Mutations in a minibinder against the RuvB C-terminal domain-containing protein of Spiroplasma

The target was the Holliday junction DNA helicase RuvB C-terminal domain-containing protein from Spiroplasma.

Target sequence: MQIYPLGLNSLQLAYLALFNNVNLDKSLSIETICQLLNEERKNLEIHYEPWLIHCGCLTKTTKGRKITIIGKEYINNNIILFRK

Starting binder sequence: SLKGFIALIIAITKMSAKSIDDLLDELSKYLDPDSIAKVREFFKDNPEFSEEMEEAMKNKKSKAGRAILIILSAALVDVLGDNLADDDDDDDDD

Predicted complex (target, then binder):
Amino acid sequence: MQIYPLGLNSLQLAYLALFNNVNLDKSLSIETICQLLNEERKNLEIHYEPWLIHCGCLTKTTKGRKITIIGKEYINNNIILFRK
Amino acid sequence: SLKGFIALIIAITKMSAKSIDDLLDELSKYLDPDSIAKVREFFKDNPEFSEEMEEAMKNKKSKAGRAILIILSAALVDVLGDNLADDDDDDDDD
């Protein structure tokens, strides 16, 4: 399994990539995230989200999950590489 | 836009395309010709990205392959910039 900066694996990177075109004040529901990743909710909550929250890339809200400015910077630095 | 990005991800993960040309044909259902031209030129100018995208499309049934496909699709959305159809996603706030 490939490891990225902050110790993220490719599955967690894909999780953050879902927020690539999402404003910082917008939430994605956990159901939407499950659908996009083709993943069970419990796996996301147990194996993906705890480290993403700990790193400061993701927060939970009453409406779902939001990316933080740290997470946005991570996407810009680690996902959007081929434009340059 | 969120709904446009979500629709693109769903379309890419569900399509049977295994080549860049087939991918572009399927994307033409969602994107205007100017956007398709931008994506085609991007694939032409970035052969490593093109190879990774094709491999991910061939492996999309595995969790690892789907993850890579989503990551590459996010990069592709960034190429599109303002050209992706914008959709309202405000129902998740209320």

All structures and outcomes below were computed, and none was tested by experiment.

The first variant introduced N46L and A67E into the starting binder. Asn46, in a loop, had grazed target Phe82, and Ala67, in helix 5, had rested against target Leu11. The interaction was predicted to lose strength. Glu67 hydrogen-bonded to target Ser10 but lay near target Glu39, Leu46 had no stable contact, and the binder shifted. Repulsion between the glutamates may have contributed, and the starting design remained the current lead.

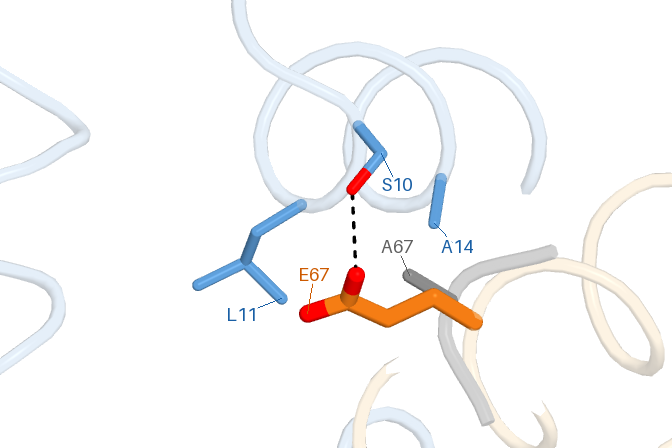
A67E near target Ser10, Leu11 and Ala14, with the old side chain gray, the new one orange and target residues blue. Here and below, any dashes link polar atoms that lie close in one sampled model; a bond that most other predictions lack is treated as absent in the text.

F49Y and I71L altered Phe49 in helix 4, which had contacted target Phe82, and Ile71 in helix 5, which had contacted target Leu13 and Ala14. The pair had a roughly neutral influence on predicted binding and was not retained. Tyr49 moved to target Leu81, and Leu71 additionally reached target Ile79, while binder Phe42 lost target Phe82. These conservative exchanges apparently traded similar hydrophobic contacts.

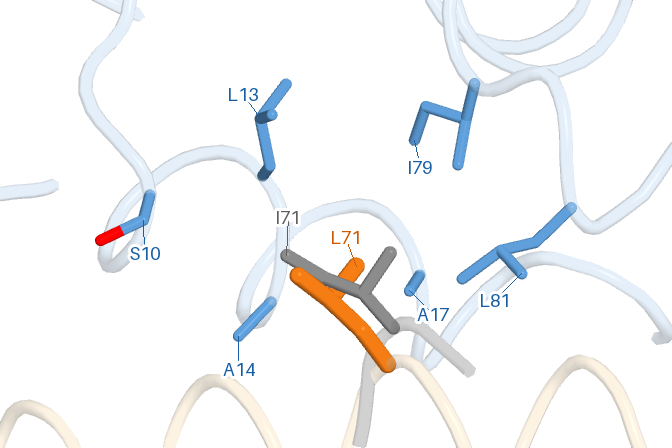
I71L near target Leu13, Ala14 and Ile79.

The next variant combined E52V, R66I, I70T and A74E. Glu52 had grazed target Phe82, and Arg66 had hydrogen-bonded to the target Leu36 backbone. Ile70 had contacted target Ala14 and Leu37, and Ala74 target Ala17 and Asn20. These mutations were expected to weaken the complex greatly, and no reliable binding arrangement emerged. Removing the arginine while making the hydrophobic face of helix 5 more polar was a plausible cause, although the effects could not be separated.

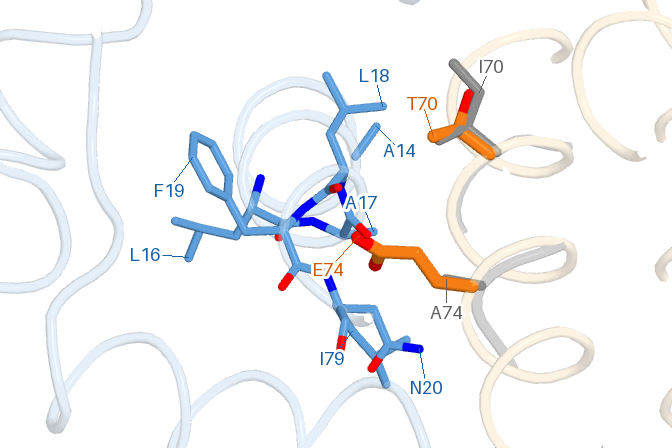
I70T and A74E laid onto the earlier design's pose, near target Ala14, Ala17, Leu18 and Asn20.

I9Q replaced a helix 1 isoleucine that had lightly touched target Leu36. The modelled interaction lost strength against the current lead. Gln9 only skimmed target Leu18 and Leu36, and binder Arg66 lost its hydrogen bond to the Leu36 backbone. A polar amide probably suited this leucine-rich surface less well than a hydrocarbon.

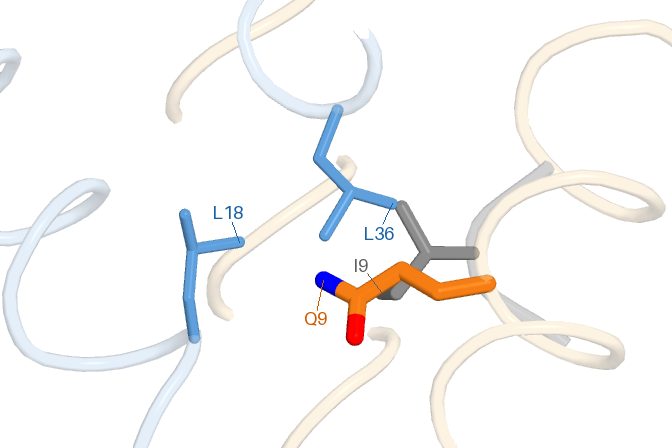
I9Q near target Leu18 and Leu36.

N46D, A67L, I70T and D93H were tested together. Asn46 had grazed target Phe82, Ala67 had met target Leu11, Ile70 target Ala14 and Leu37, and Asp93 had brushed target Asp25 and Lys26. The combination disfavored binding in the prediction. Leu67 and His93 reached target Ser10 and Lys63, respectively, but Thr70 made only faint contacts, and the binder shifted off target Phe82. Added bulk at 67 and reduced hydrophobic surface at 70 may both have disturbed helix 5.

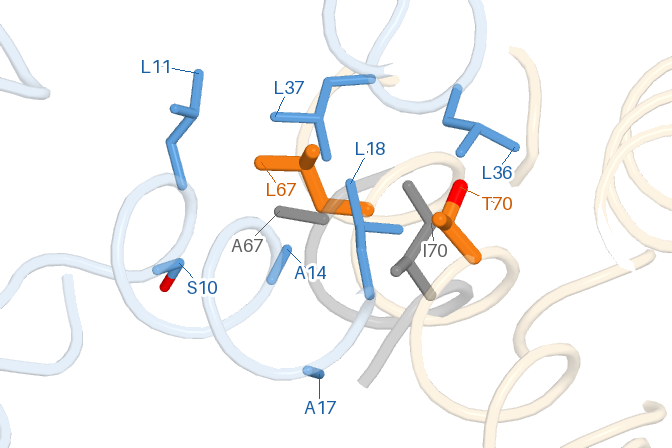
A67L and I70T near target Ser10, Leu11, Ala14 and Leu37.

I71L was then paired with D93Q. Ile71 had lain against target Leu13 and Ala14, and Asp93, in the acidic tail, had brushed target Asp25 and Lys26. The pair was expected to weaken the complex. Leu71 preserved both contacts, Gln93 had no lasting partner, and binder Phe42 lost target Phe82. These small differences did not clearly explain the result.

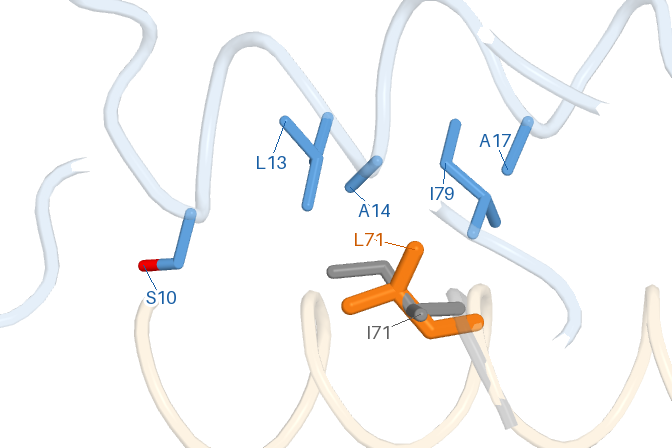
I71L near target Leu13, Ala14 and Ala17.

N46F, F49I, E52L and I71E changed three binder residues that had touched target Phe82 to varying degrees, along with the isoleucine facing target Leu13 and Ala14. The predicted interaction was far weaker than that of the current lead, and the binder could not be placed reliably. Burying a charge at 71 would be costly, although the other mutations may have contributed.

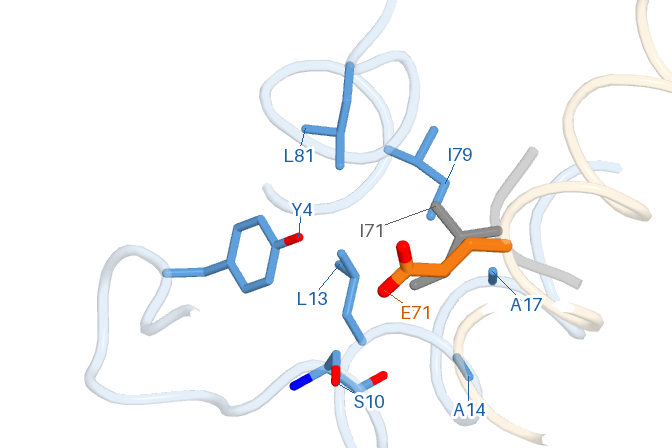
I71E near target Leu13, Ala14 and Ile79.

I10R replaced a helix 1 isoleucine that had rested on target Leu36. The mutation favored binding in the prediction, and this variant became the current lead. Arg10 only skimmed target Thr32, Gln35 and Leu36, but binder Arg66 gained a hydrogen bond to the target Gln35 backbone. A long side chain with a polar tip may have suited this partly polar edge, and the benefit may have been partly indirect.

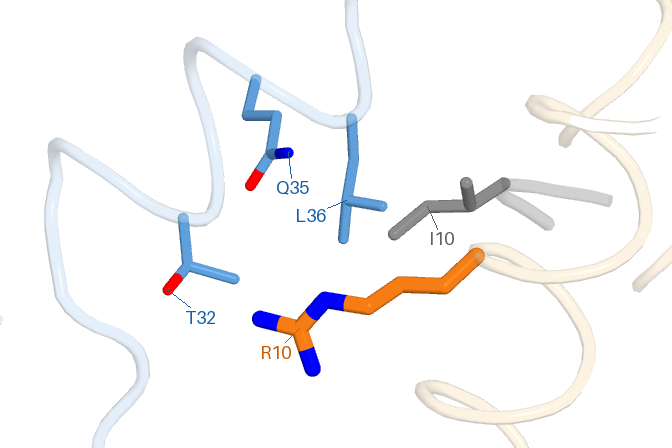
I10R near target Thr32, Gln35 and Leu36.

The next variant added I71F, V77T, D88S and D90E. Ile71 had contacted target Leu13 and Ala14, Val77 had grazed target Asn20 and Asn21, Asp88 had grazed target Lys26, and Asp90 had no stable partner. The set was expected to weaken the complex greatly. Phe71 left target Ala14 and extended toward Asn78, Ile79 and Phe82, while binder Phe5 lost target Leu18 and Asn20. The ring may have been too large for the isoleucine's site.

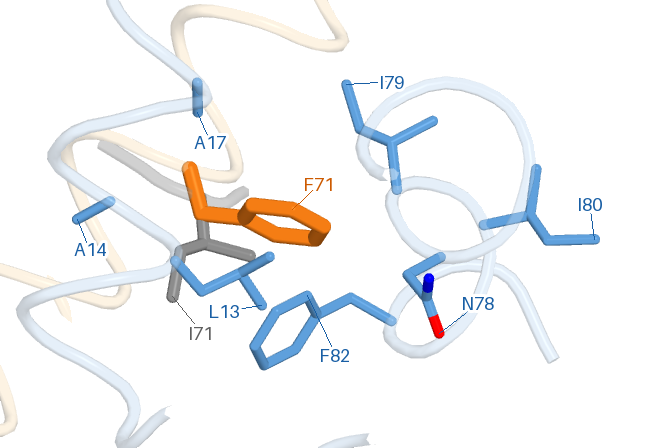
I71F near target Leu13, Asn78, Ile79 and Phe82.

I71Y alone replaced the same isoleucine, which had faced target Leu13 and Ala14. The modelled interaction lost much of its strength against the current lead. Tyr71 hydrogen-bonded to the target Asn78 backbone but also left Ala14, and binder Arg66 lost its bond to target Gln35. This isolated mutation supported the inference that an aromatic ring fitted poorly here, even with an added hydrogen bond.

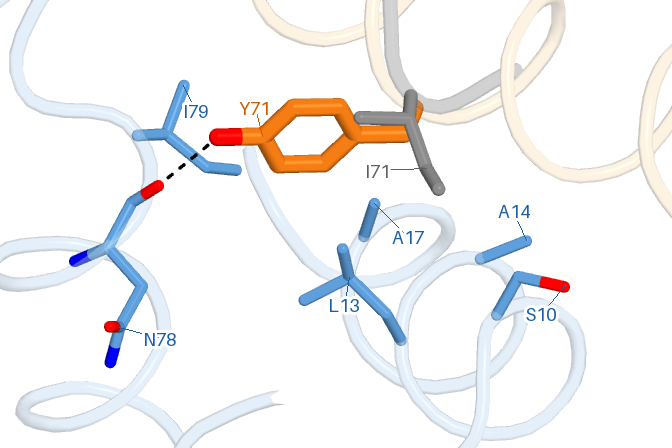
I71Y near target Leu13, Ala14, Asn78 and Ile79.

F5Y, K14Q, F42H and I70E were introduced together. Phe5 had contacted target Ala17, Leu18 and Asn20, and Ile70 target Ala14, Leu18 and Leu37. Phe42 had grazed target Phe82, and Lys14 had no stable partner. The combination strongly disfavored predicted binding and gave no dependable arrangement of the chains. A carboxylate in the hydrophobic site at 70 was the likeliest cause, though it was not isolated.

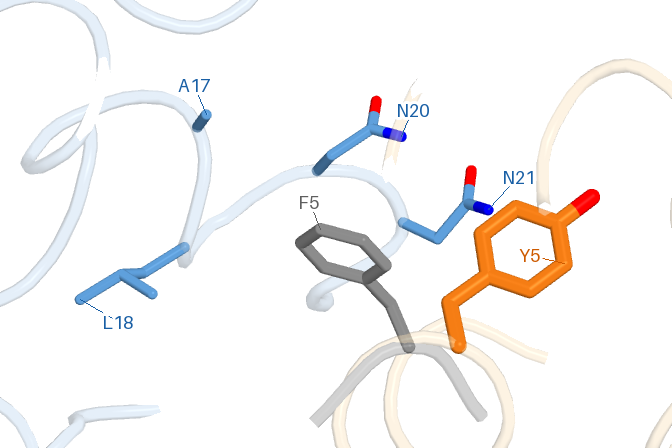
F5Y laid onto the earlier design's pose, near target Ala17, Leu18, Asn20 and Asn21.

D89W changed a helix 6 aspartate that had no persistent target contact. It was expected to leave the complex about as strong and was not retained. Trp89 likewise found no partner, although binder Phe42 regained target Phe82. The large hydrophobic side chain presumably added little because it lay outside the interface.

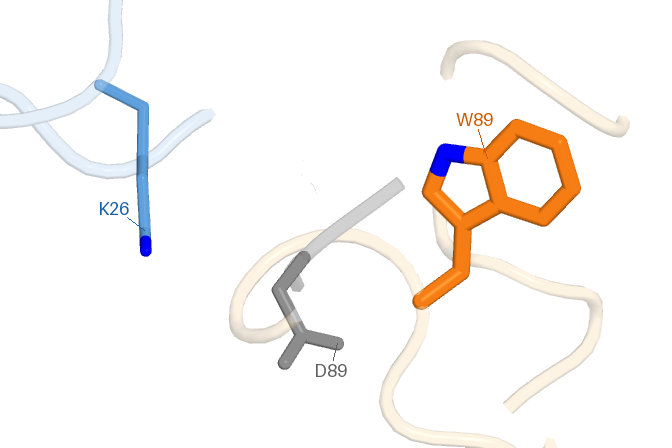
D89W near target Lys26.

F5Y was then paired with D91E. Phe5, in helix 1, had contacted target Ala17, Leu18 and Asn20, and Asp91 had brushed target Lys26 and Ser27. The predicted interaction gained strength, and this variant became the current lead. Tyr5 hydrogen-bonded to the target Ala17 backbone while staying against Leu18, and binder Asp78 gained a hydrogen bond to target Asn20. Glu91 only grazed target Lys63, so the tyrosine was the more likely contributor. If so, its earlier companion mutations had overridden the benefit.

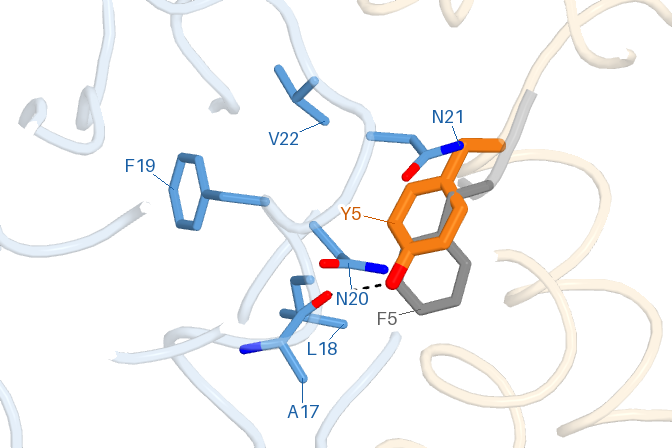
F5Y near target Ala17, Leu18, Asn20 and Asn21.

T13L, L23M, K44Q and V77L followed. Thr13, in helix 1, had lightly touched target Leu36, Val77 had grazed target Asn21, and Leu23 and Lys44 had no stable partners. The set favored modelled binding and became the current lead. Binder Leu13 settled against target Leu36, while the other new residues made little or no contact. Binder Lys63 and Ala74 gained target Leu11 and Ala17, respectively. Better hydrophobic coverage of Leu36 was a plausible explanation, but T13L was not tested alone.

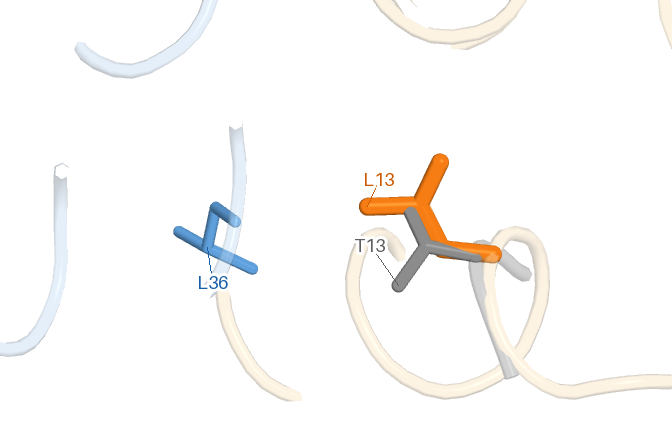
T13L beside target Leu36.

The next variant carried I6E, K63Y, I70Q and A75F. Ile6 had contacted target Leu28 and Leu36, and Lys63 had formed a salt bridge with target Glu39. Ile70 had met target Ala14, Leu18 and Leu37, and Ala75 had skimmed target Ile79, Ile80 and Leu81. These mutations were expected to weaken the complex greatly, and no credible pose resulted. Making two hydrophobic positions polar, removing the salt bridge and adding bulk at 75 could each have contributed.

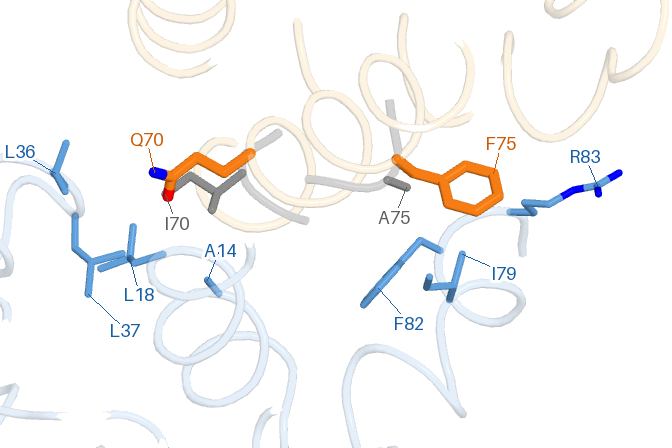
I70Q and A75F near target Ala14, Leu18, Leu37 and Ile79.

D78G and D82P replaced Asp78 in helix 5, which had hydrogen-bonded to target Asn20, and Asp82 in helix 6, which had no stable partner. The predicted interaction lost strength against the current lead. Gly78 could not keep the bond, and the binder shifted, separating Arg10 from target Leu36 and Phe42 from target Phe82. Glycine and proline may also have destabilized their helices.

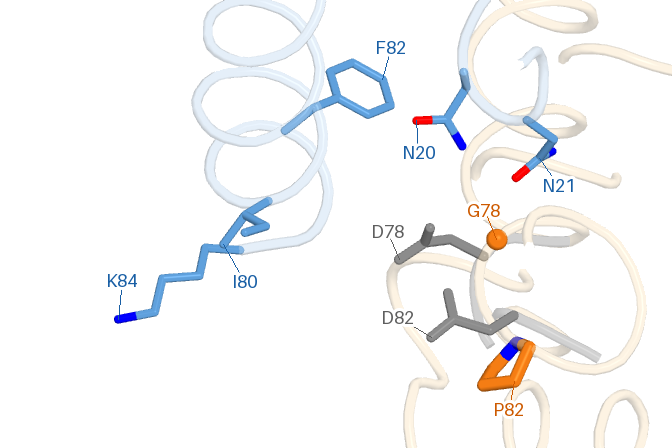
D78G and D82P near target Asn20, Asn21 and Ile80.

D78Y and G81M changed the same partner of target Asn20 and a loop glycine that had grazed target Asn21. The pair disfavored binding in the prediction. Tyr78 lay against target Ile80 and Met81 against target Asn21, but the bond from position 78 to Asn20 was again absent. The added packing apparently did not compensate for it.

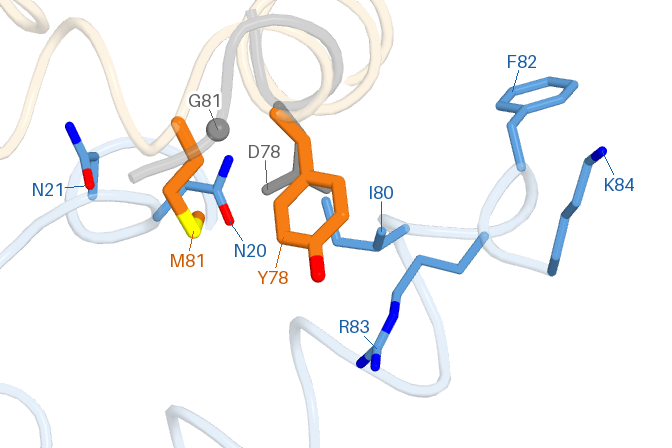
D78Y and G81M near target Asn20, Asn21 and Ile80.

Y5D was combined with A75S, D82E and D89Q. Tyr5 had bonded to the target Ala17 backbone and contacted Leu18 and Asn21, Ala75 had skimmed target Ile79, Ile80 and Leu81, and neither aspartate had a stable partner. The set was expected to weaken the complex. Asp5 hydrogen-bonded to target Asn21 but lost Ala17 and Leu18, while the other mutated positions changed little. Losing the ring probably outweighed both this bond and a new salt bridge between binder Asp78 and target Arg83.

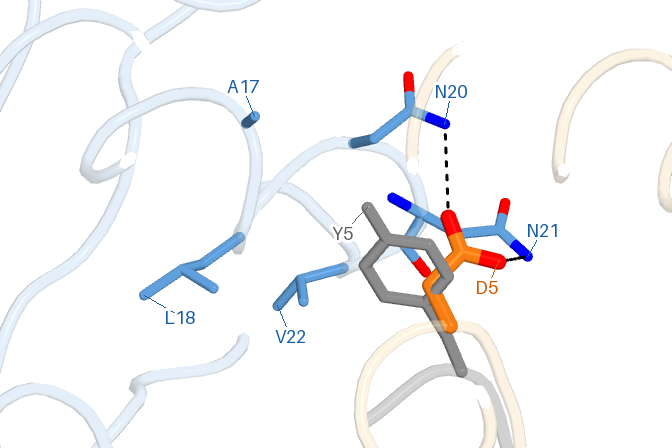
Y5D near target Ala17, Leu18 and Asn21.

R66F and L84F replaced Arg66, which had hydrogen-bonded to the backbone of target Gln35 and Leu36, and Leu84, which had grazed target Asn21. The modelled interaction lost strength against the current lead. Phe66 lay against target Leu37 and Asn38, and Phe84 against target Asn21, while binder Tyr5 switched its backbone bond from target Ala17 to Leu18. A phenyl ring cannot donate the arginine's hydrogen bonds, which probably mattered more than the new packing.

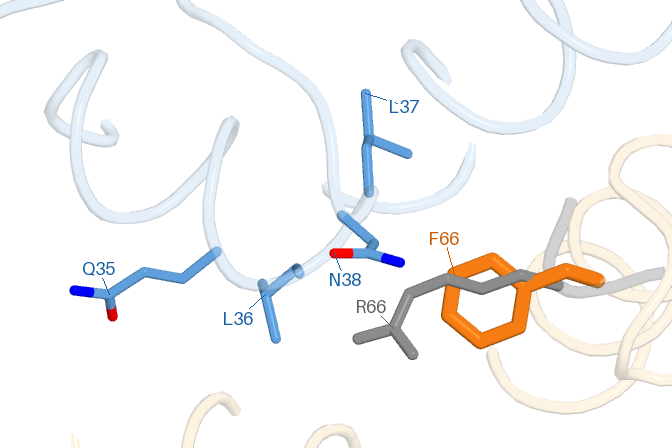
R66F near target Gln35, Leu36, Leu37 and Asn38.

The best design overall carried F5Y, I10R, T13L, L23M, K44Q, V77L and D91E. It was predicted to bind far better than the starting design, with a confidently modelled interface.

Final binder sequence: SLKGYIALIRAILKMSAKSIDDMLDELSKYLDPDSIAKVREFFQDNPEFSEEMEEAMKNKKSKAGRAILIILSAALLDVLGDNLADDDDDEDDD

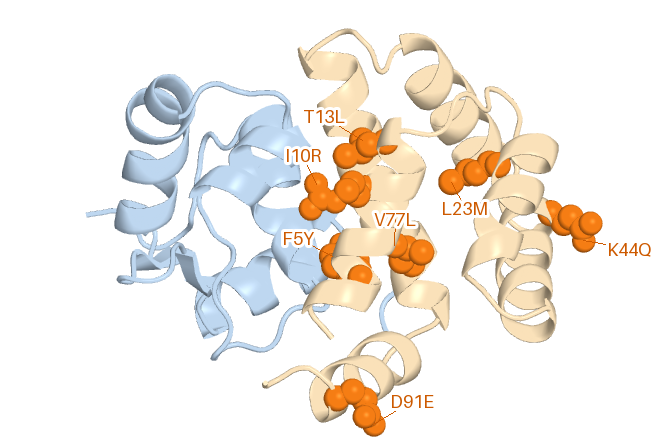
The final complex, with the target pale blue, the binder pale orange and side chains that differ from the start as orange spheres.

The predictions favored an interface carried by binder helices 1 and 5, although many preferences were inferred from combined mutations. Helix 5 was best served by aliphatic Ile70 and Ile71 against target Leu13, Ala14, Leu18 and Leu37, flanked by small alanines at 67 and 74. Around these, binder Lys63 paired with target Glu39, Arg66 bonded to the target Gln35 and Leu36 backbone, and Asp78 bonded to target Asn20. In helix 1, the predictions favored tyrosine at 5 to cover target Leu18 and bond to the Ala17 backbone, hydrophobic residues at 6, 9 and 13 near target Leu36, and arginine at 10. They argued against polar residues at 9 or 70, aromatic or charged residues at 71, larger residues at 67, and exchanging the hydrogen bonds at 66 and 78 for packing alone.